The target was topoisomerase II from Gammaproteobacteria.

Target sequence: MAQCLIFDLNITADQYLRHYQGQVNQVVCSTRDGRRIRFPSSVLQRFVTHDGVMGTFAISFDDNHKLTDIKRMA

Starting antibody Fv, numbered sequentially along each chain: VH: EVQLVQSGAEVKKPGESLKISCKGSGYTFTSYYIGWVRQMPGKGLEWMGDINPSSSYTTYSEKFKVQVTISADKSISTAYLQWSSLKASDTAMYYCARENFDLSRDPLTTYDYWGQGTLVTVSS VL: DIVMTQTPLSLSVTPGQPASISCRSSQSFLSELAKLLVHWYLQKPGQSPQLLIYKASNRASGVPDRFSGSGSGTDFTLKISRVEAEDVGVYYCSQRDGEILTFGQGTKVEIK

Folding the sequences together gives this model.
Amino acid sequence: MAQCLIFDLNITADQYLRHYQGQVNQVVCSTRDGRRIRFPSSVLQRFVTHDGVMGTFAISFDDNHKLTDIKRMA
Amino acid sequence: EVQLVQSGAEVKKPGESLKISCKGSGYTFTSYYIGWVRQMPGKGLEWMGDINPSSSYTTYSEKFKVQVTISADKSISTAYLQWSSLKASDTAMYYCARENFDLSRDPLTTYDYWGQGTLVTVSS
Amino acid sequence: DIVMTQTPLSLSVTPGQPASISCRSSQSFLSELAKLLVHWYLQKPGQSPQLLIYKASNRASGVPDRFSGSGSGTDFTLKISRVEAEDVGVYYCSQRDGEILTFGQGTKVEIK
């Protein structure tokens, strides 16, 4: 069953860079409906700005828990 | 071999509609964004926007946001660029390109494969 | 949107001599973050653009080692150590700020 989960990010540019450069390559965050999600930090690369990664995002997984999409909502 | 094959050249009049296509092959089409780039005669490259073919999530350059529509049909591995009413200033070469952003691998966010271009000429 | 300003806009080079192209971003980033987001493309006469340098300094597959990229912050440079006839074309820098991509104006390189 495919799932679409909404979550908020407040990752500064410095924090994003440390994830990208370090051994930790996973983002763990809570969705608005209270679930914990985990995905590779590289997925955020196309959303990184001079201020980091800020805003509300929707992430989708297929029935095998494979990431199929991420989009910026706001 | 990754290929992006675009539809053929178009000659149109102002006010006509147009939809040009970009068909991807040799890779999993739904795993990569497709971007559109305009090049007016004798001018540089201008990024227009892109689309995730899996979800149809689209992003537009502010300049082109209300000028064009970007869409995709993942069942035939094809992305589209569309005008509802062409202007003479839309005369240009239009390229599609695949963004090296594979959700299942480490993305680079570069355009690593480009279509051959579609020349659109709009004149009275 | 970011503005990427290239200098010069046109460059005429004697074969075998070096060439240098500058690209300046209107948006300040952390220096190491900026490097991840700047790429260079080459459009040879009559051809589609092709990726040349990614992440400021990495050569794309098949690109000769006479091409090198450098820079950080707002200032980026593409260098050709010895220009050859096949290097003729228009060179574009690009930078992404979030989902928005911007190309520079292009630098036309010709052989004199």

All structures and binding outcomes described here were computed, and none was measured.

Carrying heavy N52S in CDR-H2 and heavy N100D in CDR-H3, the first mutant was improved in predicted binding and became the template for further replacements. Heavy Ser52 kept the asparagine's hydrogen bond to target Asp69, while heavy position 100 made no steady contact in either form. The benefit may have been indirect, since CDR-H3 gained contacts with target Tyr20, Val43 and Ile70.

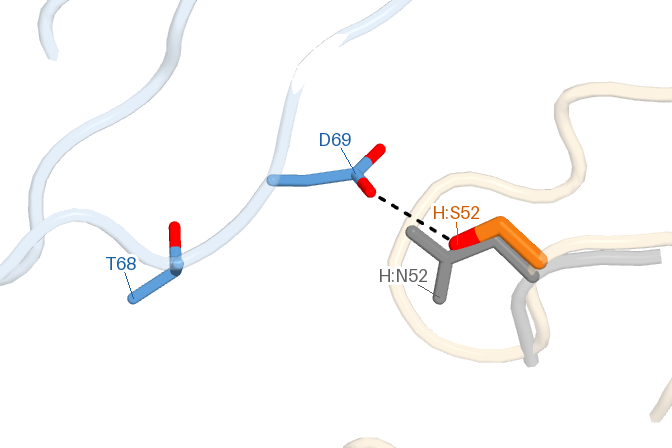
Heavy N52S beside target Thr68 and Asp69, with the old side chain gray, the new one orange and target residues blue. Dashes in these pictures mark polar contacts in a single prediction; only those that persist from model to model count as bonds in the text.

All told, the mutant with light L33F and R96D was predicted to bind far more weakly than the template. In CDR-L1, Leu33 had nestled among target Ala13, Tyr16 and Val48, where a ring may not fit. In CDR-L3, Arg96 had lain against target Arg46 despite their like charges. No reliable pose emerged to show which replacement did the harm.

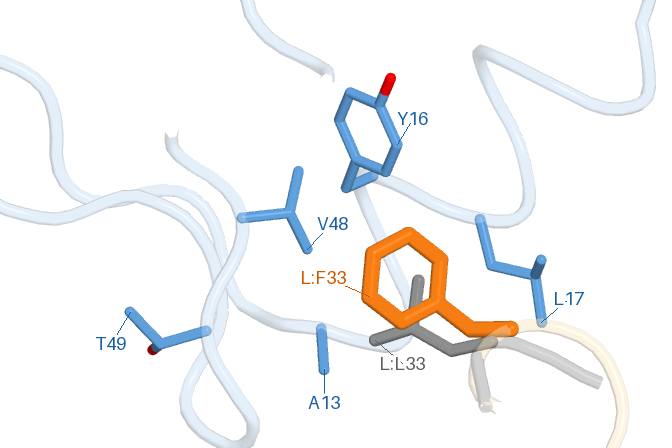
Light L33F, laid onto the template's pose, among target Ala13, Tyr16 and Val48.

It would seem that light F29L and E99Q left predicted affinity far lower. In CDR-L1, Phe29 had covered target Thr49 and His50, but leucine reached only His50. In CDR-L3, Gln99 still touched target Phe47 but lacked the charge for glutamate's salt bridge to target Arg72. Either loss could have mattered.

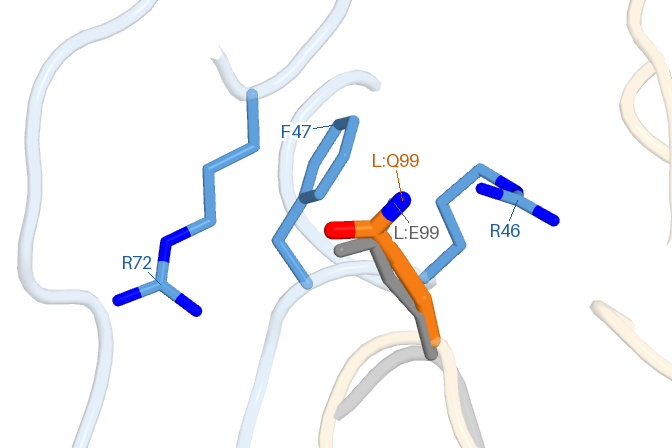
Light E99Q near target Arg46, Phe47 and Arg72.

With light D97T and G98F in CDR-L3, the binder was greatly impaired in modelled binding. Light Asp97 had hydrogen-bonded to the side chain and backbone of target His50, and light Gly98 had paired backbone to backbone with target Val48. These bonds vanished, and the new ring's contact with target Thr49 was apparently poor compensation.

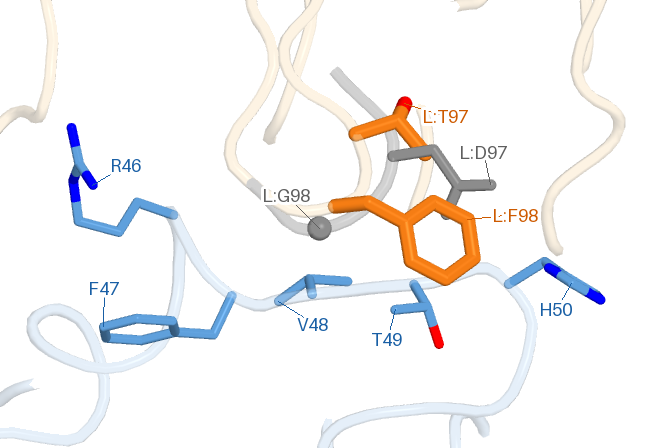
Light D97T and G98F along target Arg46 to His50.

Overall, the mutant with heavy S52N and light V38F was predicted to bind much like the template, which was retained. The restored heavy Asn52 bonded to target Asp69 as serine had, and light position 38 in CDR-L1 still made no steady contact. This hinted that the earlier gain owed more to heavy N100D, although the second replacement blurred the comparison.

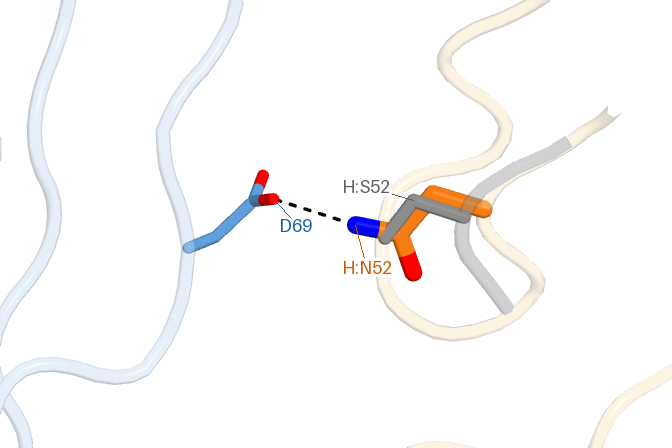
Heavy S52N beside target Asp69.

Heavy P107L and T109R, both in CDR-H3, appeared to leave computed affinity lower. Leucine touched target Gln45, whereas proline had touched target Ser42. Arginine traded threonine's hydrogen bond to target Gln45 for bonds to the backbone of that residue and target Arg46. It also brought positive charge close to Arg46, which may have outweighed them.

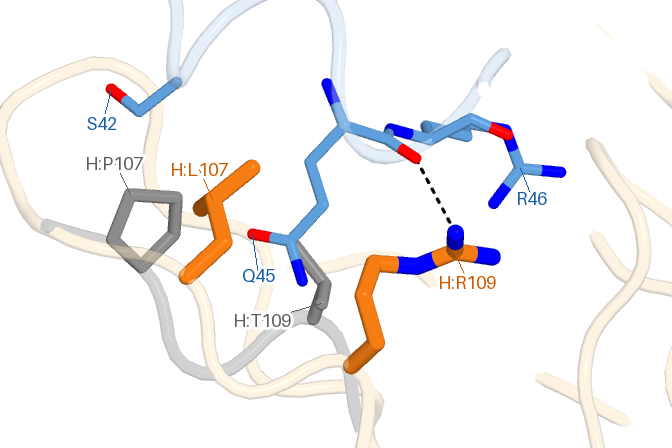
Heavy P107L and T109R near target Ser42, Gln45 and Arg46.

Carrying heavy S55N and light L37F, the binder was improved in predicted binding and became the template. In CDR-H2, Asn55 kept the hydrogen bond to target Asp69 and also rested against it, while heavy Ser54 took over from heavy Ser52 in bonding to that carboxylate. In CDR-L1, Leu37 had only grazed target Val48, whereas phenylalanine lay against both Val48 and target Gln45. Both larger side chains plausibly filled spare room.

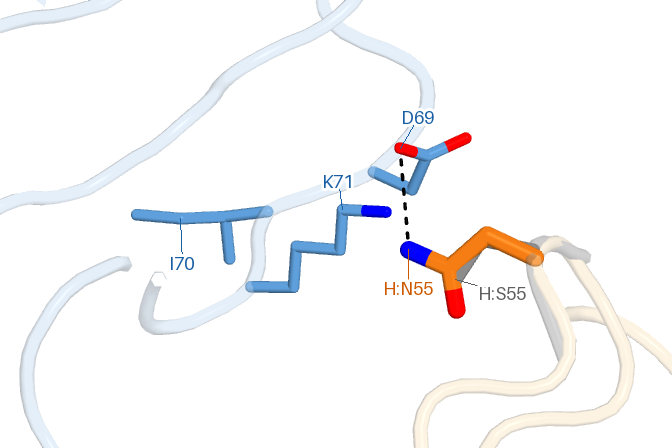
Heavy S55N beside target Asp69, Ile70 and Lys71.

All told, the light K55Y and G98Y mutant was expected to bind far more weakly. In CDR-L2, Lys55 had donated hydrogen bonds to target Tyr20 and Gln45, while light Gly98 had held the backbone of target Val48. A bulky ring might obstruct that close approach, but the mutant could not be placed with confidence.

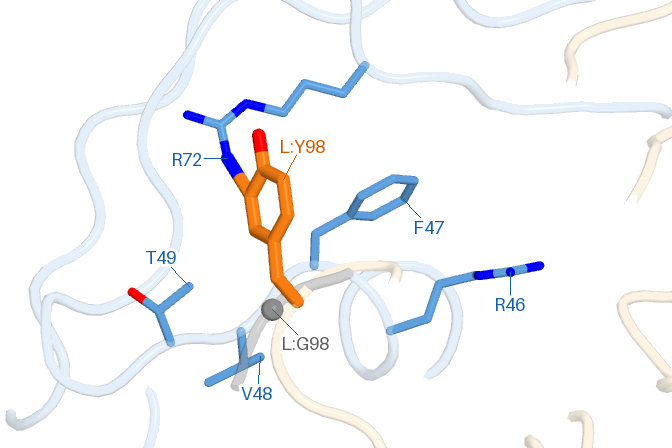
Light G98Y near target Phe47, Val48 and Thr49.

It would seem that heavy S54A and L103V, with light F37Y and D97V, left predicted affinity lower. In CDR-H3, Leu103 had spanned target Val43 and the stretch from Leu67 into the strand at Asp69, but the shorter valine missed that stretch. Heavy Ala54 and light Val97, being nonpolar, lost the hydrogen bonds to target Asp69 and His50, respectively. Light Tyr37 bonded to the backbone of target Gln45 but left target Val48.

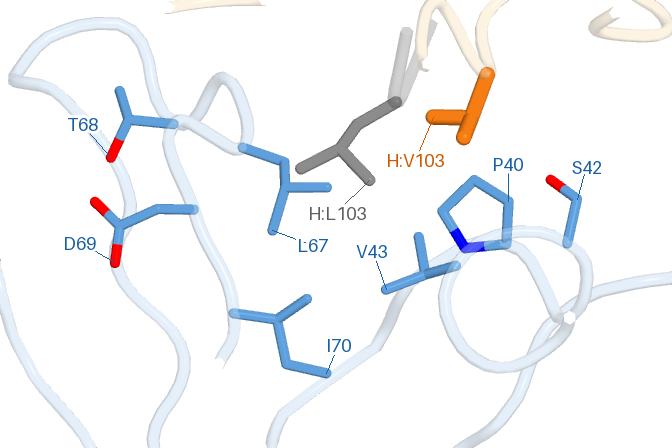
Heavy L103V among target Ser42, Val43 and Leu67 to Ile70.

Bearing heavy R105N and D106V and light F29S and R96Q, the binder was severely impaired in modelled binding. In CDR-H3, Arg105 had merely brushed target Ser42, but Asp106 had hydrogen-bonded to target Tyr20 and Gln45, as a valine side chain cannot. The light replacements removed side chains that had met target Arg46, Thr49 and His50. Without a dependable pose, the cause remained open.

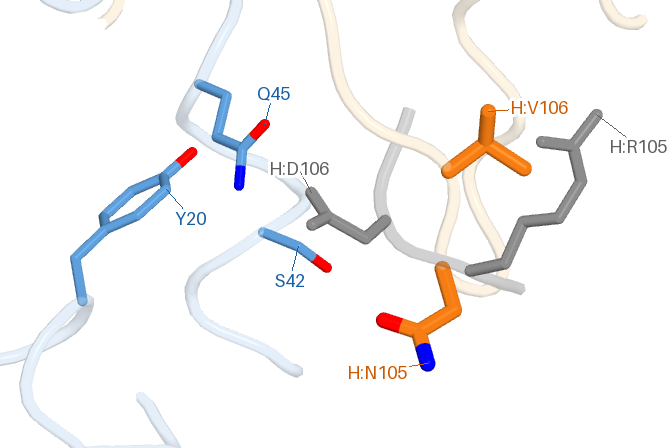
Heavy R105N and D106V near target Tyr20, Ser42 and Gln45.

In sum, the light F37Q and G98Q mutant was predicted to bind far more weakly. Light Gln37 scarcely reached target Gln45 and Val48, where the ring had rested. Light Gln98 touched target Thr49 but lost the backbone bond to Val48, suggesting that even a flexible side chain disturbed the pairing.

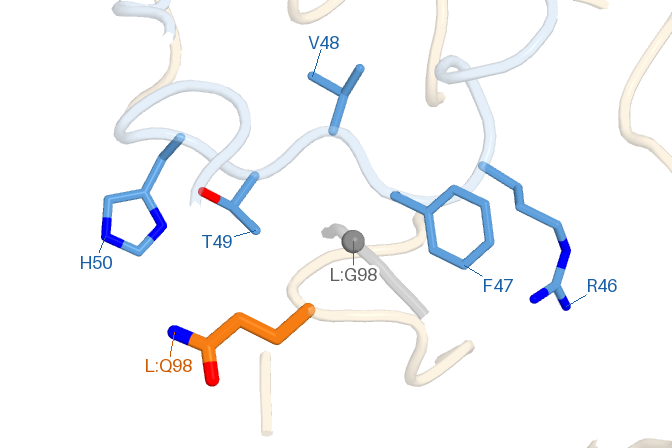
Light G98Q along target Arg46 to His50.

Heavy L103S and light K55L seemed to leave computed affinity lower. The small, polar heavy Ser103 gave up leucine's contacts around target Val43 and Leu67 and only skimmed target Ser42. Light Leu55 could not supply lysine's hydrogen bonds to target Tyr20 and Gln45. Each site had probably received the less suitable polarity.

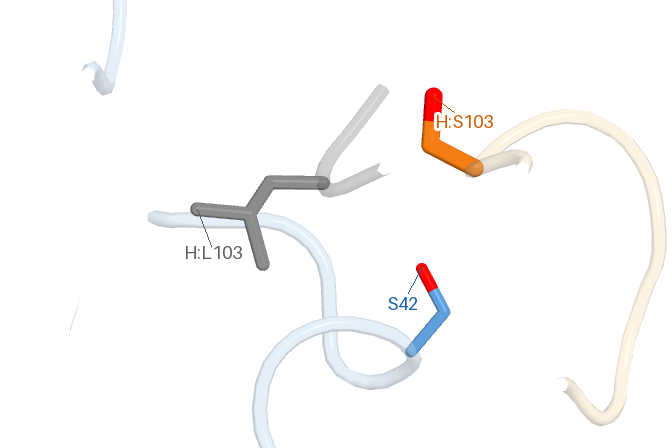
Heavy L103S near target Ser42, with the template laid onto the mutant's pose.

Carrying heavy Y57F and D106R and light E32D and L33N, the binder was greatly impaired in predicted binding. In CDR-H2, Tyr57 had lain across target Phe47, Lys71 and Arg72, and light Glu32 and Leu33 had both met target Leu17. A polar residue on that nonpolar helix face could have been costly, as could reversed charge beside target Tyr20, but no trustworthy pose settled the matter.

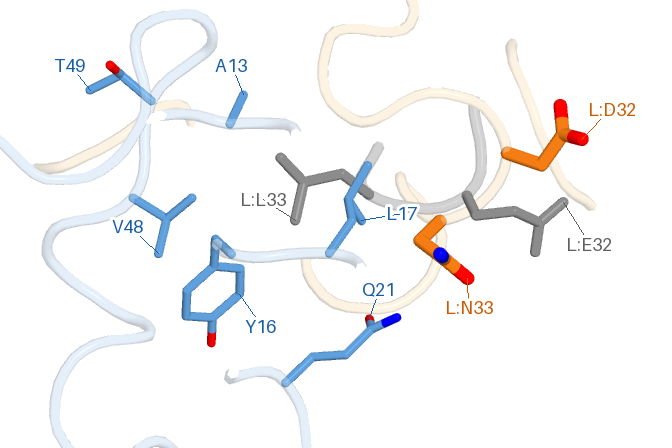
Light E32D and L33N near target Ala13, Tyr16, Leu17 and Val48.

On balance, the light F29L and L30N mutant was modelled as binding more weakly. Light Leu29 this time kept contact with both target Thr49 and His50. Light Asn30 exchanged leucine's packing against target Ala13 and Asp14 for a hydrogen bond to Asp14, perhaps a poor trade where water competes for polar groups.

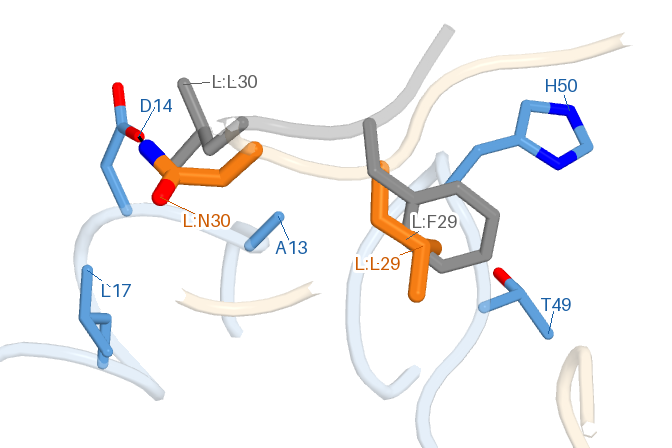
Light F29L and L30N near target Ala13, Asp14, Thr49 and His50.

It would seem that heavy E99D and light G98F left predicted affinity far lower. In CDR-H3, Glu99 had formed a salt bridge with target Arg46, which the shorter aspartate might struggle to reach. The ring at light 98 may again have disrupted backbone pairing with target Val48, but the pose was too uncertain to confirm either explanation.

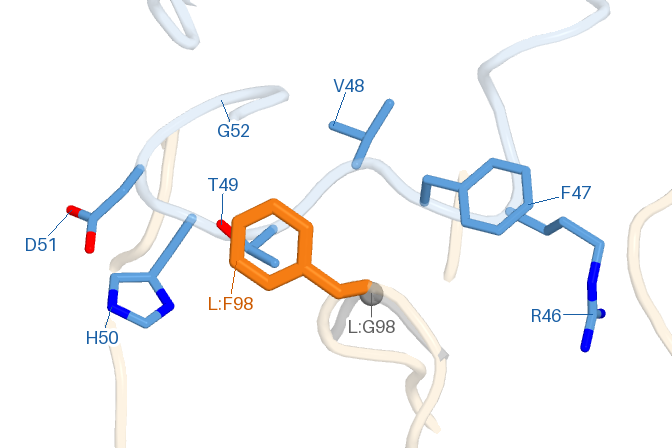
Light G98F, laid onto the template's pose, along target Arg46 to Gly52.

Carrying heavy F101N and T109V with light L30P and L101I, the binder was improved in predicted binding and became the template. In CDR-H3, Asn101 grazed target Arg46 where phenylalanine had no longer made steady contact, and Val109 lost threonine's hold on target Gln45. Light Pro30 kept only target Ala13, and light position 101 in CDR-L3 stayed out of steady contact. Elsewhere, heavy Tyr57 gained a bond to the backbone of target Arg72 and heavy Leu103 reached target Ile70, but heavy Asn55 lost its bond to target Asp69. These mixed changes did not clearly explain the gain.

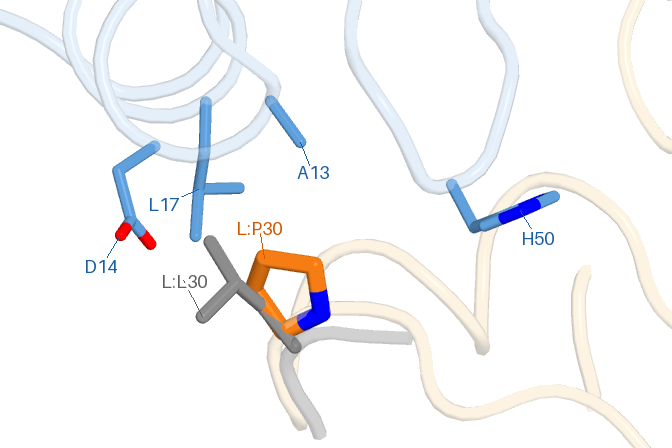
Light L30P near target Ala13, Asp14, Leu17 and His50.

All told, the light D97T and E99D mutant was computed to bind far more weakly. Light Thr97 retained contact with target Thr49 but lost the hydrogen bonds to target His50. Light Asp99 kept its charge, yet lost the backbone bond to target Arg46 and hardly reached target Phe47, suggesting that length mattered there.

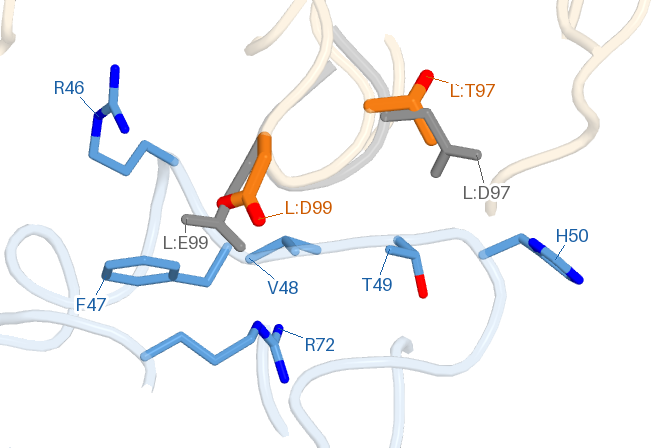
Light D97T and E99D near target Arg46 to His50 and Arg72.

Light Q27H and E32Q in CDR-L1 appeared to leave predicted affinity about where it was, and the template was retained. Light His27 still lay against target His50, and light Gln32 against target Leu17, a nonpolar contact that apparently needed no charge.

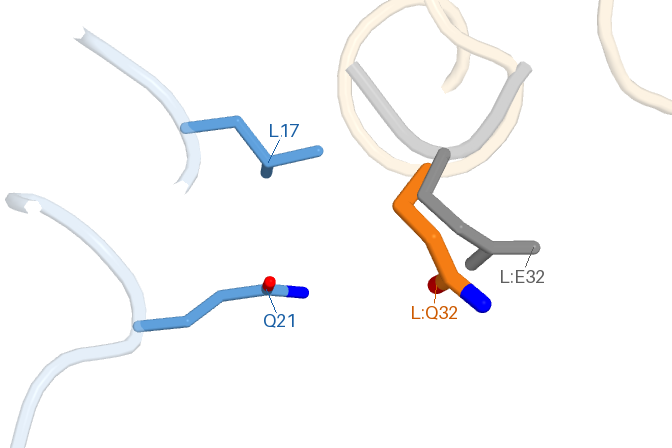
Light E32Q beside target Leu17 and Gln21.

The best design thus carried heavy N52S, S55N, N100D, F101N and T109V with light L30P, L37F and L101I. Its interface was modelled with confidence, and its predicted binding was far better than that of the starting antibody.

Final sequence: VH: EVQLVQSGAEVKKPGESLKISCKGSGYTFTSYYIGWVRQMPGKGLEWMGDISPSNSYTTYSEKFKVQVTISADKSISTAYLQWSSLKASDTAMYYCAREDNDLSRDPLVTYDYWGQGTLVTVSS VL: DIVMTQTPLSLSVTPGQPASISCRSSQSFPSELAKLFVHWYLQKPGQSPQLLIYKASNRASGVPDRFSGSGSGTDFTLKISRVEAEDVGVYYCSQRDGEIITFGQGTKVEIK

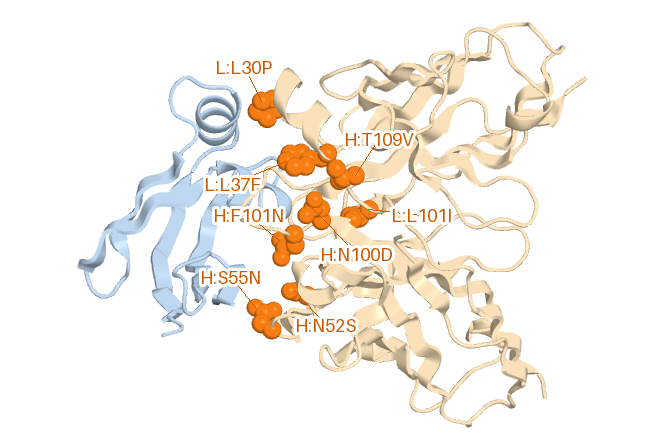
The whole final complex, with the target pale blue, the binder pale orange and side chains that differ from the start as orange spheres.

The predictions favored, above all, a close fit between CDR-L3 and the target stretch from Arg46 to His50: light Asp97 for hydrogen bonds, light Gly98 for backbone pairing and light Glu99 for reach and perhaps charge. Every mutant that altered one of these fared worse, although each carried other replacements too. Heavy Asp50 and Glu99 formed salt bridges with target Arg46 and heavy Tyr33 rested against it, but of these only Glu99 was varied, and never alone.

Around that core, the predictions favored leucine at light 33 against target Ala13, Tyr16 and Leu17, phenylalanine at light 29 and 37, and leucine at heavy 103 to reach from target Val43 to the strand. They favored polar partners for target Asp69 in CDR-H2, and heavy Asp106 and light Lys55 near target Tyr20. Light positions 27 and 32 appeared tolerant. The changes to avoid, as far as combined replacements could show, were a bulky side chain at light 98, shorter or polar residues at these nonpolar contacts, and added positive charge beside target Arg46.